Interviewer: What chemical problem does this site pose?

Designer: It asks for two things at once. The target, the four-helix bundle copper-binding protein from Subtercola vilae, offers a greasy helical surface with small alanines between larger side chains, and basic residues crowd one end. A binder has to cover the grease snugly and still answer the positive charge. All structures and binding effects here are computed, and none has been tested in the lab.

Interviewer: Which sequences are we starting from?

Designer: Here are the target and the 72-residue minibinder.

Target: MNVESLLSIVLSVEIVNAREALWAQLSECIDACAIASEAATDCADECVRFDCDAGSRSVFLLTLDCMAICDAVATSLQHFTGAYPDVTRAIVTGCRSVVETCVWAGLNAHRPGAGHLFWIASCARVERACSKLLQALDTRFEST

Starting design: MTKEEQIMELAKDLPEEIIEAVKILLEIIKEDSDDGNPPSSIREIEILVKLLSDVLPKEQLAEMLKLLMEMV

Backbone model:
Amino acid sequence: MNVESLLSIVLSVEIVNAREALWAQLSECIDACAIASEAATDCADECVRFDCDAGSRSVFLLTLDCMAICDAVATSLQHFTGAYPDVTRAIVTGCRSVVETCVWAGLNAHRPGAGHLFWIASCARVERACSKLLQALDTRFEST
Amino acid sequence: MTKEEQIMELAKDLPEEIIEAVKILLEIIKEDSDDGNPPSSIREIEILVKLLSDVLPKEQLAEMLKLLMEMV
């Protein structure tokens, strides 16, 4: 086997591995967003039912933002084609910022219930999934 | 028993939503430990401790924290 044939094989493996990594990170981000949106809905319902103070009202508004951005990201990623990776980067970056804020605000709200803990944990999962997806997008598609 | 299994044993009698939240955070911590990225896991450990402090006895929470710090 000559050097050119070996280089061709190595490049082919690298391309396949990068595509498989991107698909895995897309799938994880979709799943994480779906779970976080449902958890945020449950937290919002609890806030409406249990009469929240001013600090809890700020968290309530963030649960609405969490639902909206996570639903939008999950929908967008389900029809990802790679044609416009900068658009995908922008929405995923925005989602990461929202869920990071949700984790911080949720921790400071001091409302420890089973649904509240699950929502915060699901936001942490979305933040991690967004970060890994952005890394995979950068590997697959050079930013200009 | 792995440290993960010991941690889940400490949480086994909690409501299912709390067990699921512990699983989510523990998976994040494990992935960071395997990747050799220690700073991110401290936040997830703080989340666990803060939110479980009202539902676990102090002795069980302290044991869980010891196991988590050994994973990092």

Binder helix 2 lies along the site. Its I18, A21, I24 and L25 cover the target's A114, L117, F118 and A121, while E31 and D32 pair with the target's K132 and R128. On helix 3, I47 and L51 reach the target's L107 and I120.

Interviewer: Step 1 is L25→F + E31→K + L51→V. How does that variant bind compared with the parent sequence?

Designer: It is predicted to bind more weakly, so the parent sequence stays. In the parent, L25 rests on the target's A121, E31 forms a salt bridge with K132, and L51 covers L107, L117 and I120. The variant's own pose is too uncertain to read new contacts from. A likely factor is K31, which sets positive charge against K132, but the three swaps can't be separated.

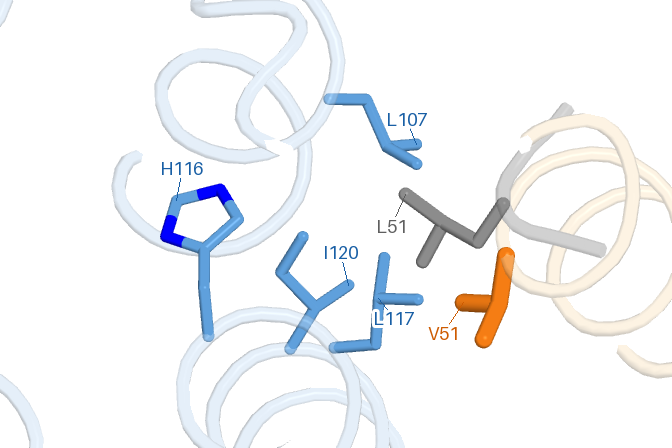
L51→V on binder helix 3, old side chain gray and new one orange, with the target's L107, H116, L117 and I120 in blue. Here and below, any dashes link polar atoms that lie close in one sampled model; the text counts only contacts that most of the models share.

Interviewer: Step 2 is I18→L + I28→A + R43→E. Does it strengthen or weaken the complex?

Designer: The models say it weakens it, by a wide margin, and the swaps are dropped. Before, I18 sits against the target's A114 and L117, I28 against A124, and R43 pairs with the acidic E127. The new interface isn't modeled reliably. E43 would face E127 with like charge, which probably hurts, though the smaller A28 may matter too.

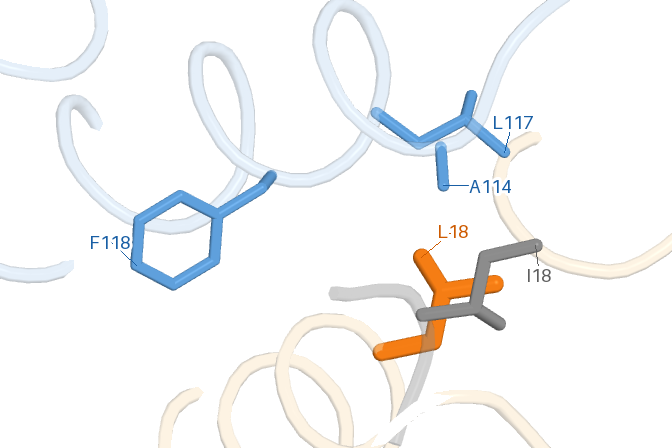
I18→L on binder helix 2, with the target's A114, L117 and F118.

Interviewer: Step 3 is I24→L + K50→F + D54→E. Is it worth pursuing for binding?

Designer: No, it is expected to bind far worse, and the parent sequence is kept. I24 nestles among the target's F118, A121 and R125. K50's side chain hydrogen-bonds to the backbone of L107, and D54, in a loop, only grazes P112. There is no trustworthy pose for the variant. Phenylalanine can't make K50's hydrogen bond, which may be part of the cost.

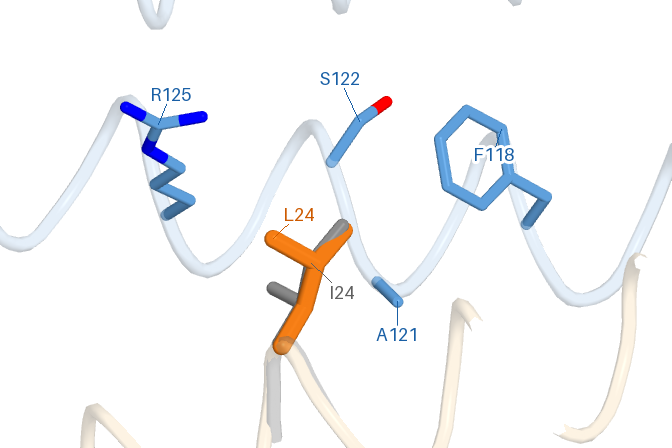
I24→L on binder helix 2, with the target's F118, A121, S122 and R125.

Interviewer: Step 4 is D32→I + E44→R. Does it leave binding intact?

Designer: No, binding is predicted to be badly impaired, and neither swap is carried forward. D32 holds a salt bridge with the target's R128, while E44, on helix 3, has only slight contact with A124. The variant's contacts can't be resolved. Together the swaps remove two acids and add a base beside a basic patch, a plausible reason for the loss.

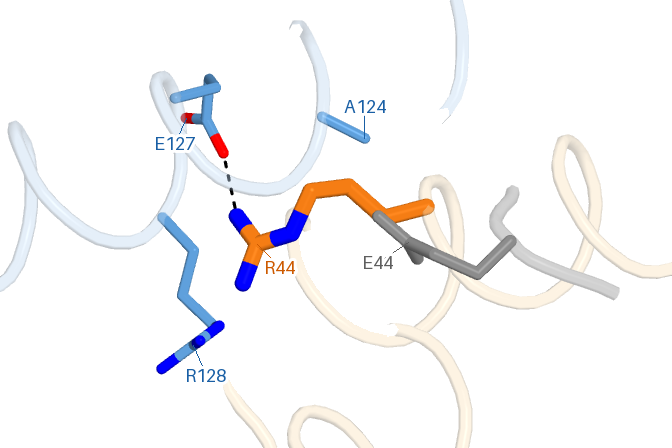
E44→R on binder helix 3, with the target's A124, E127 and R128.

Interviewer: Step 5 is I24→V + L25→Y + D32→G, all on helix 2. How does it compare?

Designer: It is modeled as binding much more weakly than the parent sequence, which remains in place. I24 and L25 supply greasy contact with F118, A121 and R125, and D32 supplies the charge pair with R128. The replacement contacts are unclear. Glycine has no side chain to pair with R128, so that loss probably contributes, alongside whatever V24 and Y25 do.

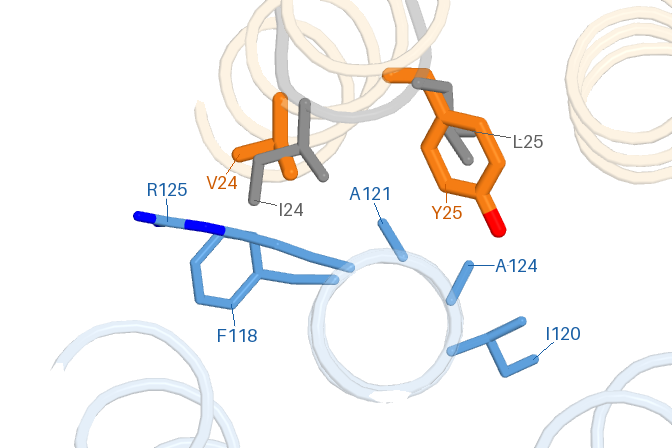
I24→V and L25→Y on binder helix 2, with the target's F118, I120, A121, A124 and R125.

Interviewer: Step 6 is E20→D + A21→E. Stronger or weaker?

Designer: Much weaker, by prediction, so both swaps are set aside. E20 lies along the target's F118, and the small A21 fits against L117 and F118. No dependable pose shows where the new side chains go. E21 would bring bulk and charge to a greasy spot, which likely costs binding. The share owed to D20 is unknown.

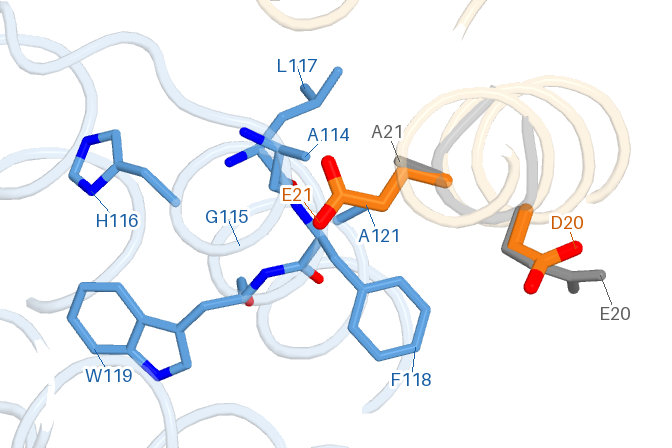
A21→E and E20→D laid onto the earlier design's pose, with the target's A114, G115, H116, L117, F118, W119 and A121.

Interviewer: Step 7 is E20→K + L25→R. Is that one worth pursuing?

Designer: Not on these predictions: it binds far worse, and the parent sequence stands. E20 touches F118 and L25 covers A121. The variant's interface is again uncertain. R25 trades a greasy side chain for a charged one over an alanine, with the target's R125 in the same region, so poor packing and repulsion are both plausible.

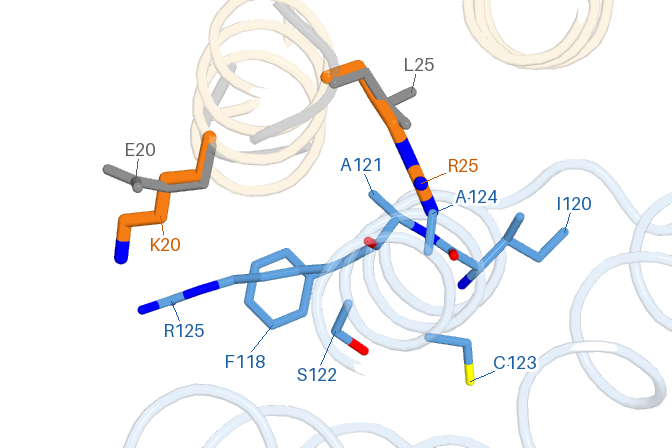
L25→R and E20→K laid onto the earlier design's pose, with the target's F118, I120, A121, S122, C123, A124 and R125.

Interviewer: Step 8 is E31→P + L52→V. Does binding stay intact?

Designer: No, it is predicted to suffer, and the parent sequence is unchanged. E31 pairs with the target's K132, while L52, on helix 3, makes only marginal contact with L117. The new contacts can't be read with confidence. Proline lacks the acid and tends to disrupt a helix, so it is the likelier culprit, though V52 isn't cleared.

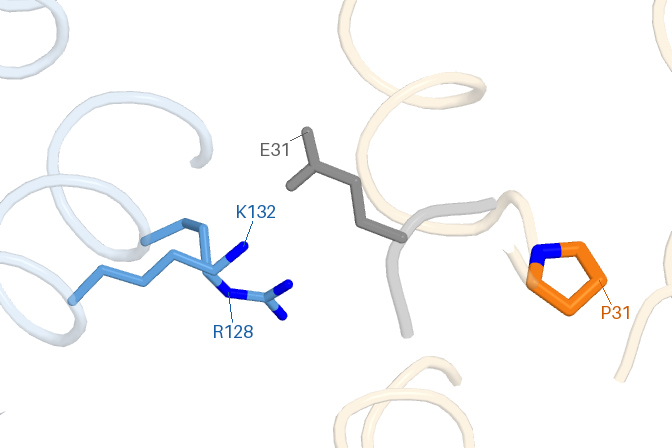
E31→P laid onto the earlier design's pose, with the target's R128 and K132.

Interviewer: Step 9 is E17→L + S53→K. How does this variant bind?

Designer: Much more tightly than the parent sequence, according to the predictions, and both swaps are carried forward. E17 touches A114 but sits near the target's D42, acid near acid. L17 keeps A114 and adds F118. K53 merely brushes H110, where S53 has no steady contact. Swapping a misplaced charge for a greasy side chain probably helps. Elsewhere, D35 picks up K132 and R43 picks up E100, while E31 loses K132.

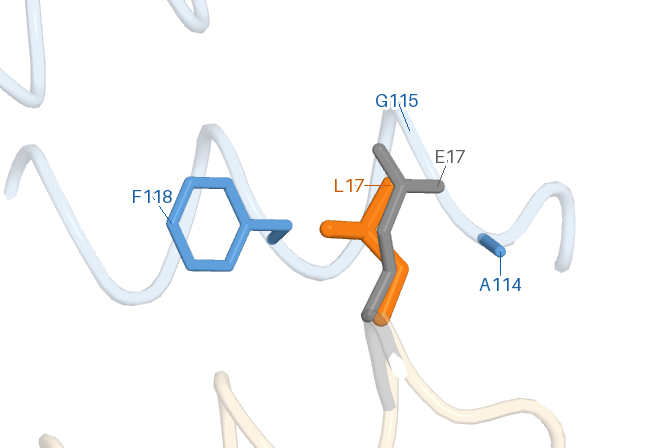
E17→L on binder helix 2, with the target's A114, G115 and F118.

Interviewer: Step 10 is K23→Q + L51→I. Does it strengthen or weaken the new parent's complex?

Designer: It is predicted to weaken it, so neither swap is kept. Position 23 has no steady target contact before or after. L51 covers L117 and I120, whereas I51 keeps only L117. Losing that greasy contact is a reasonable explanation, though K23→Q isn't tested apart from it.

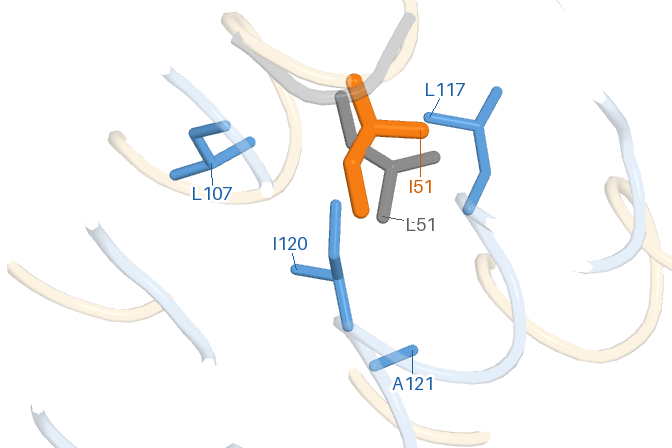
L51→I on binder helix 3, with the target's L107, L117, I120 and A121.

Interviewer: Step 11 is L17→M + L25→W + D32→A. Worth pursuing?

Designer: No, the variant is modeled as far worse, and the parent sequence holds. M17 trades F118 for G115 while keeping A114. W25 keeps A121 and adds A124. A32 loses the salt bridge with R128 and hardly touches it. D35 and R43 lose their salt bridges too. The lost charge pairing probably outweighs the tryptophan's extra contact.

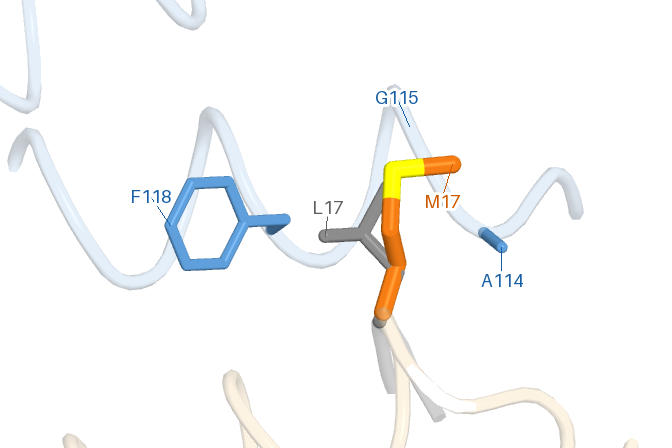
L17→M on binder helix 2, with the target's A114, G115 and F118.

Interviewer: Step 12 is I19→V + I28→L + K50→S. Does binding survive?

Designer: Yes, and it is predicted to improve, so all three swaps join the parent sequence. I28 lies against R125 and R128; L28 keeps both and adds A124. S50 still touches L107, as K50 does, and position 19 has no steady contact either way. The fuller greasy contact of L28 may help, but the swaps arrive together.

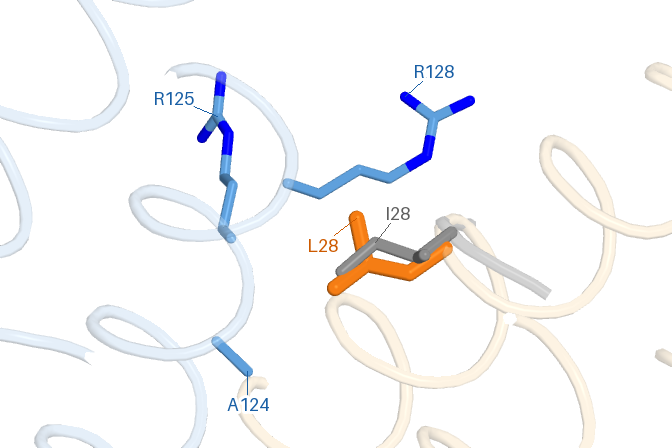
I28→L on binder helix 2, with the target's A124, R125 and R128.

Interviewer: Step 13 is L17→I + L25→F. How does it compare with that parent?

Designer: It is expected to bind far more weakly, and it goes no further. Oddly, I17 still meets A114 and F118, and F25 holds A121 while adding A124. Salt bridges from D35 to R128 and from R43 to E100 disappear, but the contacts don't clearly explain so large a drop.

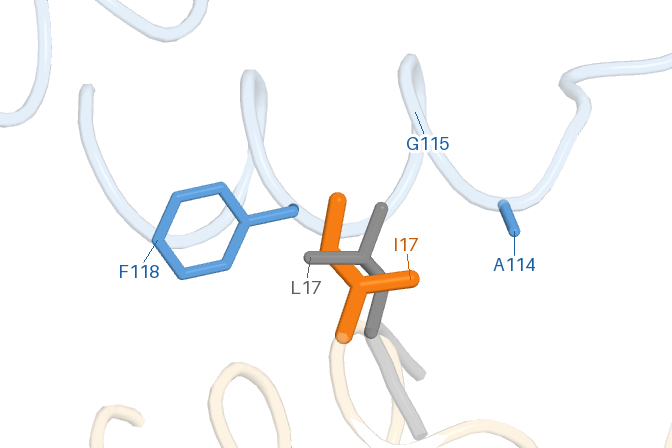
L17→I on binder helix 2, with the target's A114, G115 and F118.

Interviewer: Step 14 is E31→Q + P39→E + L51→I. Stronger or weaker?

Designer: Stronger, by prediction, and all three swaps are carried forward. E31's salt bridge with R128 becomes a Q31 hydrogen bond to K132. I51 covers both L117 and I120, where L51 reaches only L117. Position 39 has no steady contact. D32 now pairs with K132 and E44 with R128, a rearranged charge network that may account for the gain. It comes despite losing the same D35 and R43 salt bridges as step 13.

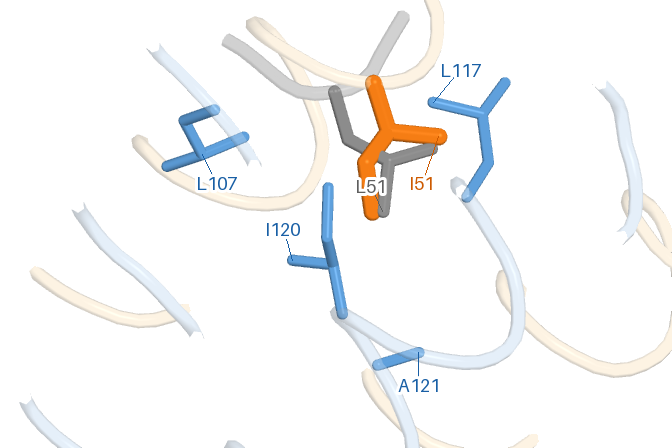
L51→I on binder helix 3, with the target's L107, L117, I120 and A121.

Interviewer: Step 15 is E4→A + V55→Q. Is it worth pursuing?

Designer: Not for binding; the predicted effect is about nil, and the parent sequence stays. Position 4 has no steady contact in either version. Q55, in a loop, gains contact with L117, while S50 loses L107. Those changes may simply offset each other.

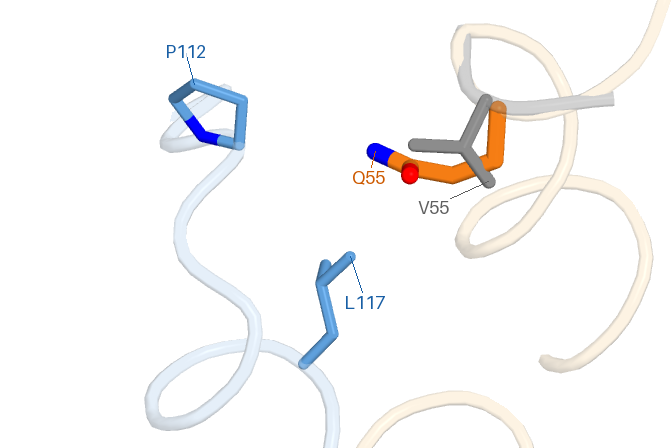
V55→Q in a binder loop, with the target's P112 and L117.

Interviewer: Step 16 is I18→V + N37→D + S41→G. Does it leave binding intact?

Designer: Yes, essentially untouched in the predictions, so the parent sequence isn't replaced. The smaller V18 keeps A114 but loses L117. D37 forms a salt bridge with R128, which N37 only skims, while Q31 loses its hydrogen bond to K132. Position 41 stays out of contact. Gains and losses plausibly cancel.

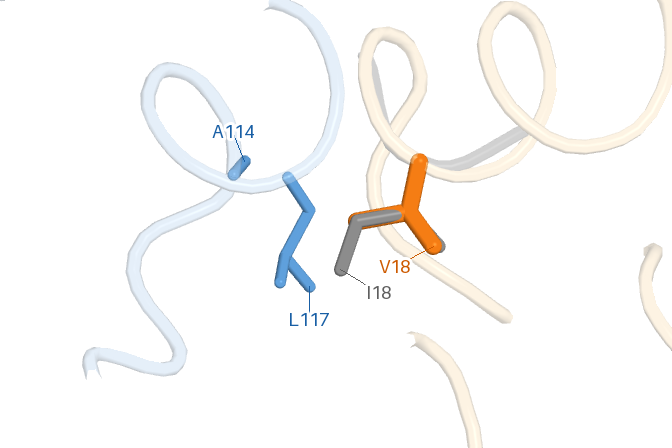
I18→V on binder helix 2, with the target's A114 and L117.

Interviewer: Which design is best overall, then?

Designer: The one from step 14, which combines the swaps of steps 9, 12 and 14. It is predicted to bind far better than the starting design.

Final design: MTKEEQIMELAKDLPELIVEAVKILLELIKQDSDDGNPESSIREIEILVSILKDVLPKEQLAEMLKLLMEMV

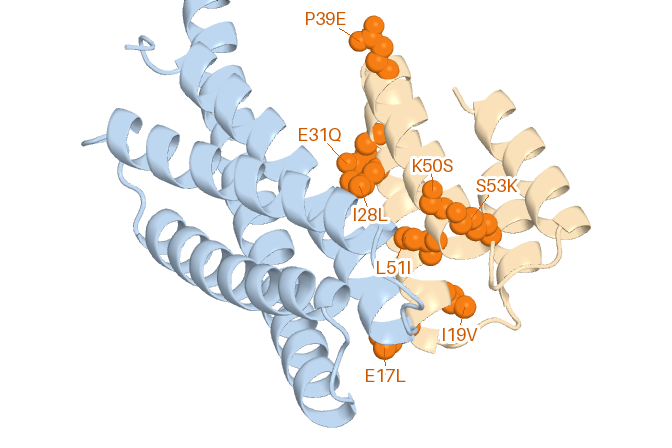
The whole final complex, target pale blue and binder pale orange, with the side chains that differ from the start as orange spheres.

Interviewer: So what does this target want from a binder?

Designer: The predictions favor a greasy stripe on helix 2: L17, I18, A21, I24, L25 and L28, set against the target's A114, L117, F118, A121 and A124. Position 21 looks suited to something small. At 25, phenylalanine, tyrosine, tryptophan and arginine all appear only in weakened variants, though never alone. On helix 3, I47 and I51 add greasy cover; isoleucine at 51 appears in both a weaker and a stronger variant, so its value seems to depend on context.

Near the target's R128 and K132, acids fit best: D32, D35 and E44. Every replacement tried at 32 comes with a large predicted loss. Position 31 tolerates a neutral, polar glutamine, while lysine and proline there accompany losses. What to avoid is added positive charge by that basic patch, charge buried in the greasy stripe, and an acid at 17 near the target's D42. Since swaps come in groups, these are leanings, not proven rules for single residues.